# Fitting a helical minibinder to an EcoRII-type domain

A tyrosine near the start of a helix gave this target site its character, offering a binder both an aromatic ring and a patch of exposed backbone. The target was a restriction endonuclease type II EcoRII C-terminal domain-containing protein from a Candidatus Moranbacteria bacterium, and the binder was a 73-residue miniprotein.

Target sequence: MLPSLSQSRKARAGSAFEIVLRTLFKRLDYPFDEQQVINGQPDFLMPSRNHYDGNPMDCIIFTVKRTLRERWRQIVTEGTRGLGFYLATIDESISTKQLGEMRDNRIHLVIPASIKNRIETYTTALNVITYEEFFRHHLDPAVTRWRANGII

Starting binder: DDEEEDEEDDEEQQEEEDLLELKMFKVIGKVIKEMAKYIDEKNSGLALEILIELFNLKDKGMVEFLKEVEEQQ

Structure prediction before any mutation:
Amino acid sequence: MLPSLSQSRKARAGSAFEIVLRTLFKRLDYPFDEQQVINGQPDFLMPSRNHYDGNPMDCIIFTVKRTLRERWRQIVTEGTRGLGFYLATIDESISTKQLGEMRDNRIHLVIPASIKNRIETYTTALNVITYEEFFRHHLDPAVTRWRANGII
Amino acid sequence: DDEEEDEEDDEEQQEEEDLLELKMFKVIGKVIKEMAKYIDEKNSGLALEILIELFNLKDKGMVEFLKEVEEQQ
């Protein structure tokens, strides 16, 4: 019965990106459920699991992956189901062809602006957006729609 | 049985994971810096509160990293 600090640090490091995003979503008062056992097992499901069960096409799916090389095939397959899907990553090596396949499957890549601005293929891809663009232009309009329809 | 080689592999894995952790913390800082204006538009002073809240995380490595990000702003 001795949880090691090493194991706690490994688990924390693997989820550090999720913790920051959870804090942002909570403090900015955005609706979400976490760690739902649904298609693709997203980190964040918006606005709720209940809404997803009845109308998945009206939900935002937000997933965090450090690099895509480990989950590439699964990520593309999940996008083909027509869900609005946002993938946060720090991967700087995604090719134009891969970005096109993601776009064809309705997958947006969410990348820090400082990284996007350094990569020409990312700056020209229509489905590569910054965090500020995600909140202002994708999430806020969805919240407005959900409130207008009584979902939240 | 070559358990000593297994221990050396574990140590090399740990060092690689520690380096990746540091890279992840740097990216997190870039995200908070990018979002600061947007966050403060929603609620004045909220970006600093969020950064302080993240400093209160139990993971010592993350707290130290986020403290450095705050000092660089």

Every structure and outcome here was predicted by computer, and none was tested in an experiment.

The binder's first helix lay across a hydrophobic surface that included the target's Phe17, Ile90, Tyr131 and Phe135. Its second helix ran along the target's Ile19, Thr23 and Arg27.

## Candidate 1: Y38M, L57M, K58Y and M62V

The binder's Tyr38 rested against the target's Leu28, Phe135 and Arg136 and hydrogen-bonded to Tyr30 and Asp140. Binder Leu57 touched target Ile19, while Lys58 and Met62 only grazed the target's Arg12 and Ala16, respectively. Together, the four changes appeared detrimental to predicted binding.

The variant had no reliable placement on the target. Losing the ring at position 38 may have mattered, but the changes could not be judged separately.

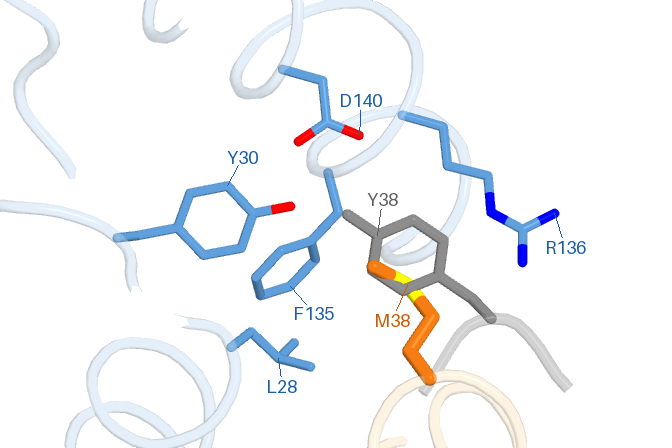
Y38M, with the old side chain in gray, the new one in orange, and target residues Leu28, Tyr30, Phe135, Arg136 and Asp140 in blue. Dashes in these pictures mark polar contacts in a single prediction; the text goes by what most predictions agree on, which may be fewer bonds.

## Candidate 2: M24Y

Met24, on the binder's first helix, nestled among the target's Phe17, Arg66 and Ile90. The M24Y variant was predicted to lose affinity for the target.

Tyrosine reached the same neighbors, but the binder shifted and its Ile32 lost contact with target Val20. A rigid ring probably fitted this space less easily than flexible methionine.

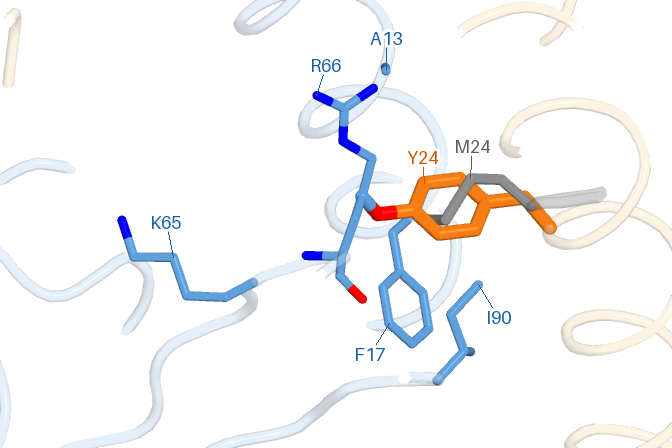
M24Y beside the target's Phe17, Arg66 and Ile90.

## Candidate 3: E17R, L20A, Y38L and L54F

The binder's Glu17 touched target Lys10, its Leu20 met target Arg66, and its Leu54 lay on target Val20 and Thr23. Tyr38 held its place by target Phe135 and Asp140. Introduced into this binder, the four changes were a setback for predicted binding.

No dependable bound structure emerged. Trimming Leu20, enlarging Leu54, removing the Tyr38 ring or putting arginine near a target lysine could each have contributed.

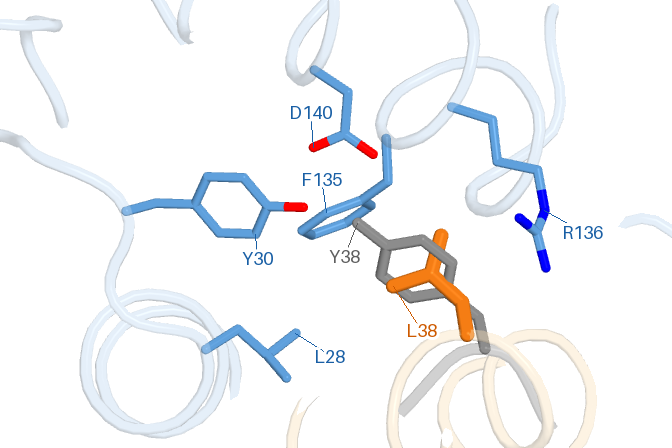
Y38L among the target's Leu28, Tyr30, Phe135, Arg136 and Asp140.

## Candidate 4: M35L

Met35, on the binder's first helix, leaned on the target's Tyr131 and Phe135. In simulations of the complex, the M35L variant was predicted to bind more favorably than the starting design, and it became the best design so far.

Leucine kept both aromatic partners and also reached target Glu132. Binder Glu34 now touched Glu132 too, and binder Lys42 gained a hydrogen bond to target Tyr30. Leucine is branched and less flexible than methionine, so it may have settled against the rings at a smaller cost in freedom of motion.

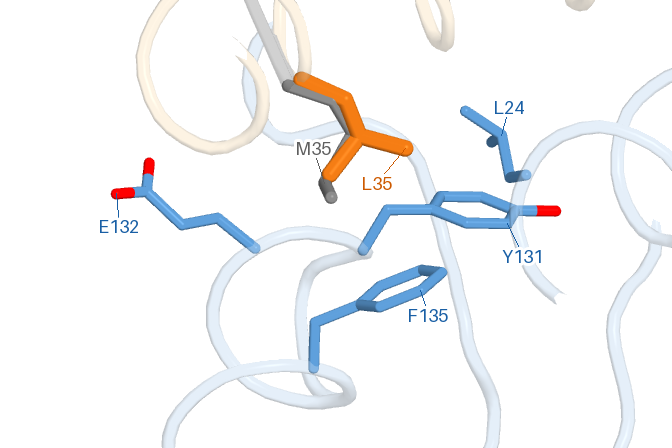
M35L with the target's Leu24, Tyr131, Glu132 and Phe135.

## Candidate 5: I50A

Ile50, on the binder's second helix, sat against the target's Leu24 and Arg27. The I50A variant was built from the best design so far, which now carried Leu35, and was predicted to be the weaker binder.

Alanine made no lasting contact. The salt bridge from binder Glu49 to target Arg27 disappeared, as did the bond from binder Lys42 to target Tyr30. Isoleucine's bulk likely helped seat the second helix.

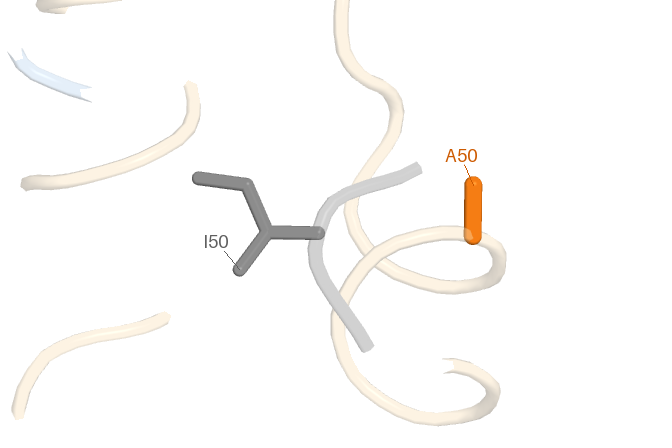
I50A, with the old binder laid onto the new pose and no target residue near enough to draw.

## Candidate 6: L35Y

The binder's Leu35 touched the target's Tyr131, Glu132 and Phe135. L35Y appeared severely detrimental to predicted binding.

The variant could not be placed with confidence. A spot that accepted methionine and leucine was probably too tight for a long ring with a polar tip, even with aromatic neighbors on offer.

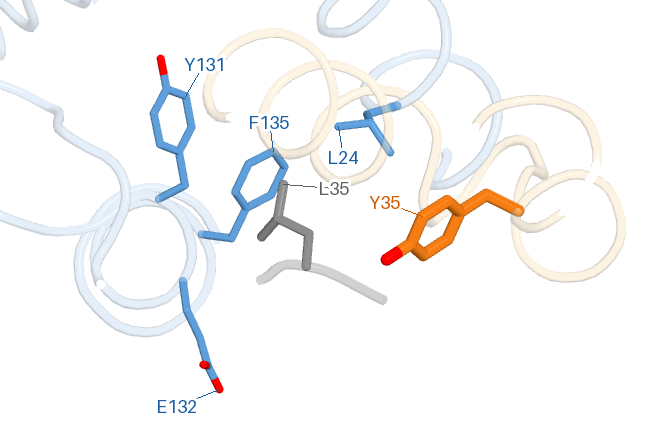
L35Y laid onto the earlier pose, near the target's Leu24, Tyr131, Glu132 and Phe135.

## Candidate 7: K42I

Lys42, late in the binder's first helix, lay along target Leu28, hydrogen-bonded to Tyr30 and formed a salt bridge with Asp140. The K42I variant was predicted to lose much of its affinity.

Its position on the target was uncertain. Lysine supplies a greasy stem and a charged tip, whereas the shorter, uncharged isoleucine presumably left Asp140 without its ionic partner.

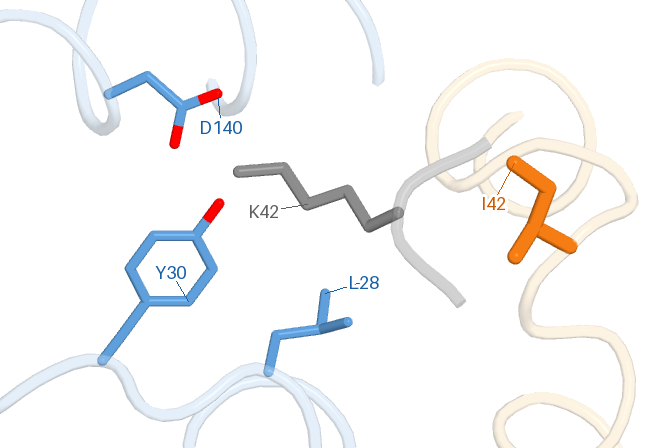
K42I laid onto the earlier pose, beside the target's Leu28, Tyr30 and Asp140.

## Candidate 8: E17W, M24W, L35M and K42I

Binder Glu17 brushed target Arg66, and Met24 sat among the target's Phe17, Arg66 and Ile90. Farther along, Leu35 met the target's Tyr131 and Phe135, and Lys42 paired with its Asp140. Introduced together, these changes were a major setback for modelled binding.

No convincing complex formed. K42I had done comparable harm alone, so this candidate said little about either tryptophan or the return to methionine.

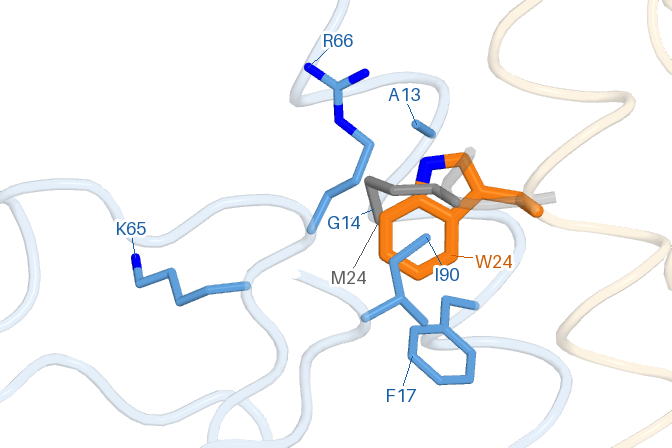
M24W among the target's Ala13, Phe17, Arg66 and Ile90.

## Candidate 9: E21D

Glu21, on the binder's first helix, touched target Ala13. In simulations, the E21D variant was predicted to bind about as favorably as the best design so far, and it was not adopted.

Aspartate kept that contact and formed a salt bridge with target Arg66. Binder Leu20 reached target Thr67, but binder Lys23 lost its hydrogen bond to the backbone of target Ile90. The gains and the loss may have cancelled.

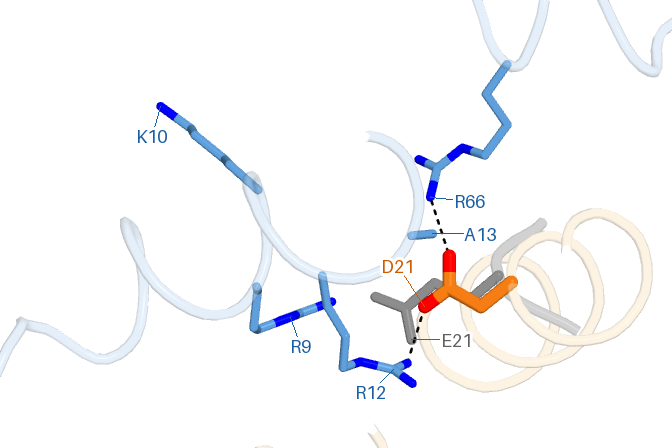
E21D near the target's Arg9, Arg12, Ala13 and Arg66.

## Candidate 10: E34Y

The binder's Glu34 hydrogen-bonded to target Thr130 and to the backbone of Ala113, Tyr131 and Glu132, despite Glu132's like charge. Built from the best design so far, the E34Y variant was predicted to be by far the weaker binder.

It found no well-defined placement. Backbone NH groups at the start of a helix lack their usual partners and welcome a carboxylate. Glu34 probably capped the target's helix ends in this way, which tyrosine could not reproduce.

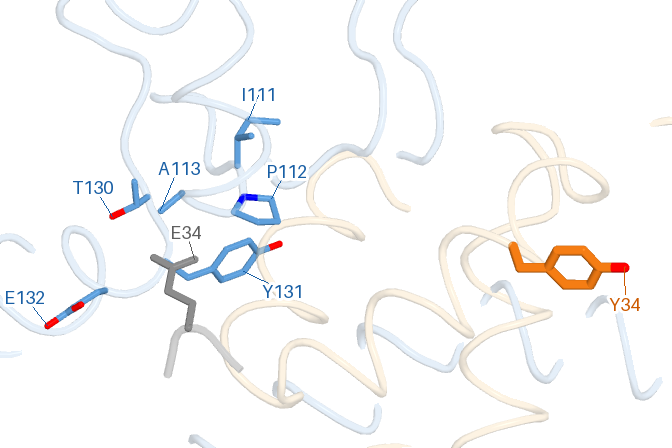
E34Y laid onto the earlier pose, by the target's Ala113, Thr130, Tyr131 and Glu132.

## Candidate 11: Y38H

The binder's Tyr38 lay on target Phe135 and Arg136 and hydrogen-bonded to Tyr30 and Asp140. Y38H appeared detrimental to computed binding.

Histidine kept all of these partners except Asp140. Elsewhere, binder Lys23 lost its backbone bond to target Ile90 and its packing against Glu92, and binder Lys30 left target Pro112. Either the missing bonds or the smaller, more polar ring could have been responsible.

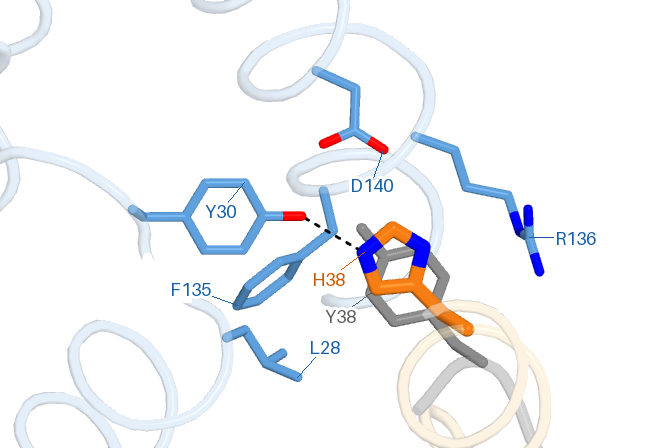
Y38H with the target's Tyr30, Phe135, Arg136 and Asp140.

## Candidate 12: L35P

Leu35 faced the target's Tyr131, Glu132 and Phe135 from well inside the binder's first helix. The L35P variant was predicted to suffer a large loss of affinity.

There was no trustworthy complex to inspect. Proline cannot donate the backbone hydrogen bond that a helix needs, so it likely distorted the binder right beside Glu34.

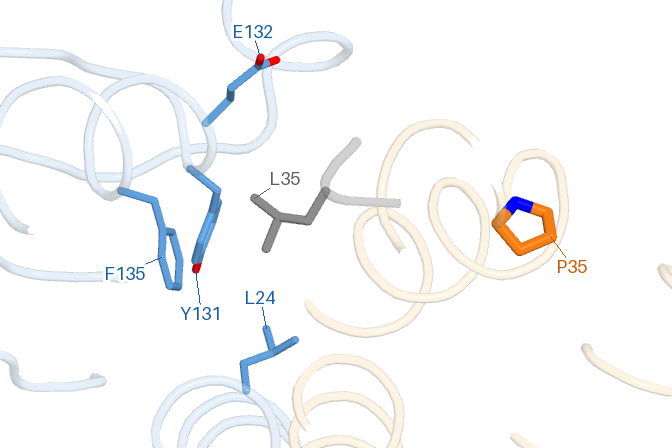
L35P laid onto the earlier pose, near the target's Leu24, Tyr131, Glu132 and Phe135.

## Candidate 13: L57F

In the best design so far, Leu57 on the second helix had no persistent contact with the target. Introduced into this binder, L57F was a neutral change for predicted binding and was left behind.

Phenylalanine touched target Ala16, and its backbone hydrogen-bonded to target Arg12, while binder Lys23 stopped packing against target Glu92. The position seemed to have room for a ring without much need for one.

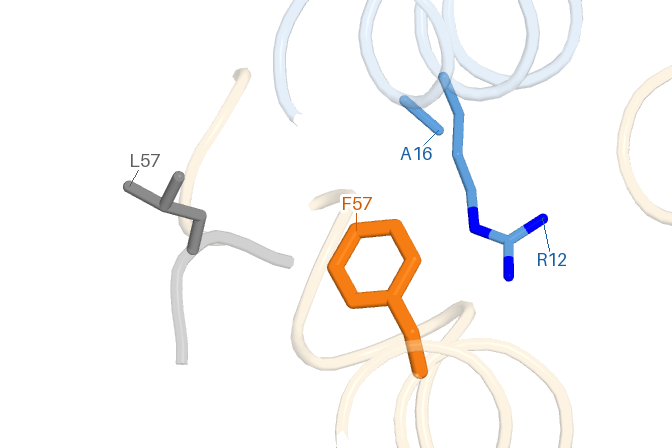
L57F by the target's Arg12 and Ala16, with the old binder laid onto the new pose.

## Candidate 14: E16Q

Glu16, on the binder's first helix, had no regular partner on the target. In simulations, the E16Q variant was predicted to bind about as favorably as the best design so far, which stayed in place.

Glutamine found no partner either, suggesting that this charge mattered little to the interface.

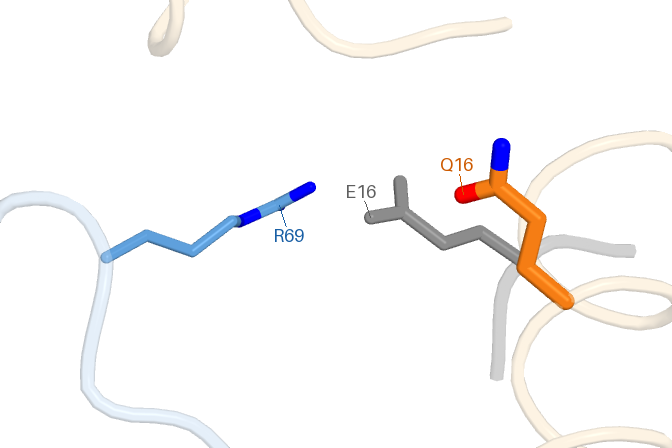
E16Q with the target's Arg69.

## Candidate 15: Y38F

The binder's Tyr38 set its ring against target Phe135 and Arg136 and bonded through its hydroxyl to Tyr30 and Asp140. Built from the best design so far, the Y38F variant was predicted to be neither stronger nor weaker, and tyrosine stayed.

Phenylalanine preserved the ring contacts without the hydrogen bonds, and binder Lys42 also lost its bond to target Tyr30. Histidine had kept a hydrogen bond yet fared worse, so the hydrophobic ring was probably what counted most here.

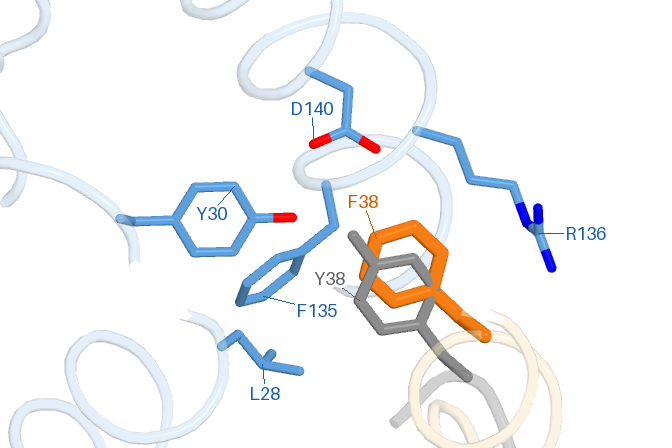
Y38F with the target's Tyr30, Phe135, Arg136 and Asp140.

## Candidate 16: E34V

Binder Glu34 held target Thr130 and the backbone of Ala113, Tyr131 and Glu132. E34V appeared highly detrimental to predicted binding.

The variant had no settled position. Small valine and large tyrosine had now both fared badly, which pointed to the lost carboxylate as the cause. Its hydrogen bonds apparently outweighed any repulsion from target Glu132.

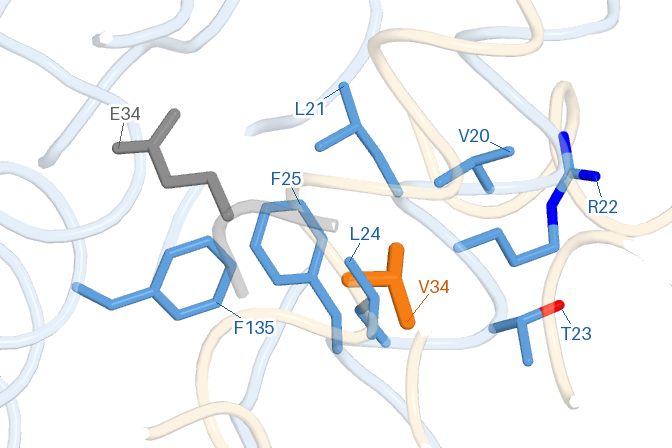
E34V laid onto the earlier pose, with target residues including Val20, Thr23, Leu24 and Phe135.

## Candidate 17: F25M, V31M, E53Q and F65Y

On the binder's first helix, Phe25 touched target Ala16, and Val31 met target Phe17 and Tyr131. On its second, Glu53 formed a salt bridge with target Arg27, while Phe65 had no stable contact. This variant was predicted to lose a great deal of affinity.

Its placement was too uncertain to reveal why. Crowding at position 31 and the loss of charge at 53 were plausible causes, but neither was tested alone.

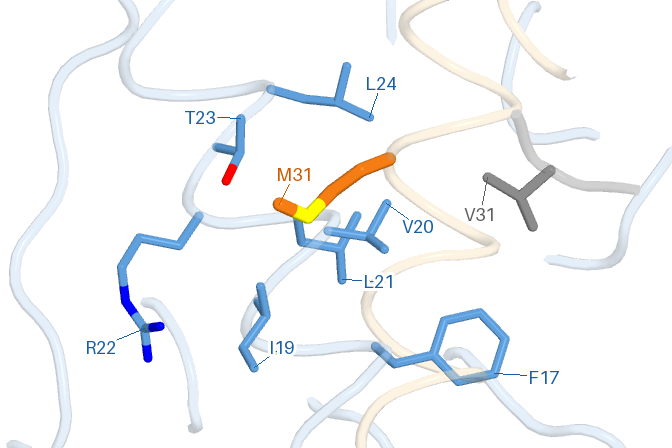
V31M laid onto the earlier pose, with target residues including Phe17, Val20 and Leu24.

## Candidate 18: E21D, K30L, L46Q and E64A

The binder's Glu21 touched target Ala13, and its Lys30 lay on target Pro112 and Ile115. Leu46, in the binder's loop, rested on target Arg27, while Glu64 on the second helix had no consistent partner. In simulations, this variant was predicted to bind far more favorably than the best design so far, and all four changes were kept.

Asp21 stayed on target Ala13 and formed salt bridges with Arg12 and Arg66. Leu30 sat against target Ile115, while Gln46 and Ala64 only skimmed target Arg27 and Ala11, respectively. The binder's Leu20, Glu53 and Leu54 gained contacts with the target's Thr67, Thr23 and Leu24, in that order. Meanwhile, binder Lys42 let go of target Leu28 and Tyr30, and binder Ile50 left target Leu24.

Aspartate plausibly suited the arginines, and leucine the hydrophobic Ile115. However, E21D alone had been neutral, so the gain seemed to require at least one other change, and none could be credited individually.

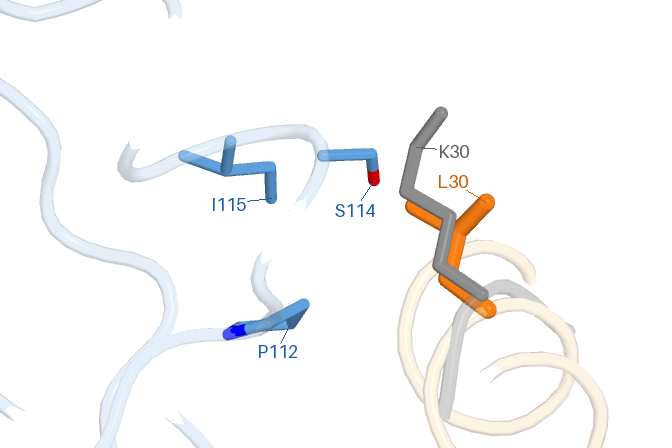
K30L beside the target's Pro112, Ser114 and Ile115.

## The final design

Candidate 18 was the best design overall. It carried E21D, K30L, M35L, L46Q and E64A, had a confidently modelled interface, and was predicted to bind far better than the start.

Final binder: DDEEEDEEDDEEQQEEEDLLDLKMFKVIGLVIKELAKYIDEKNSGQALEILIELFNLKDKGMVAFLKEVEEQQ

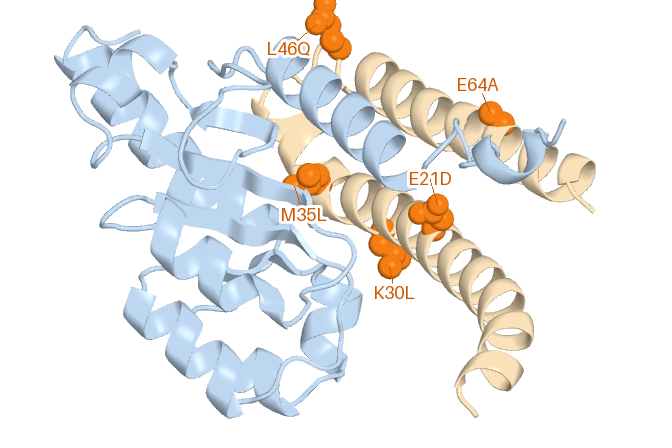
The final complex, with the target in pale blue, the binder in pale orange and the side chains that differ from the start as orange spheres.

## What this target wanted

The predictions favored an unbroken first helix with glutamate at binder position 34, facing the backbone of target Ala113, Tyr131 and Glu132. Nearby, they favored leucine at 35, tyrosine or phenylalanine at 38 against target Phe135, and lysine at 42 opposite target Asp140. Methionine was preferred to tyrosine at binder position 24, and isoleucine to alanine at 50. Aspartate at 21 and leucine at 30 were favored as part of a set with Gln46 and Ala64, while positions 16 and 57 tolerated the single changes tried.

The predictions argued against removing the binder's carboxylate at 34, putting tyrosine or proline at 35, using a small polar ring at 38, or trading the charge at 42 for a short hydrophobic side chain.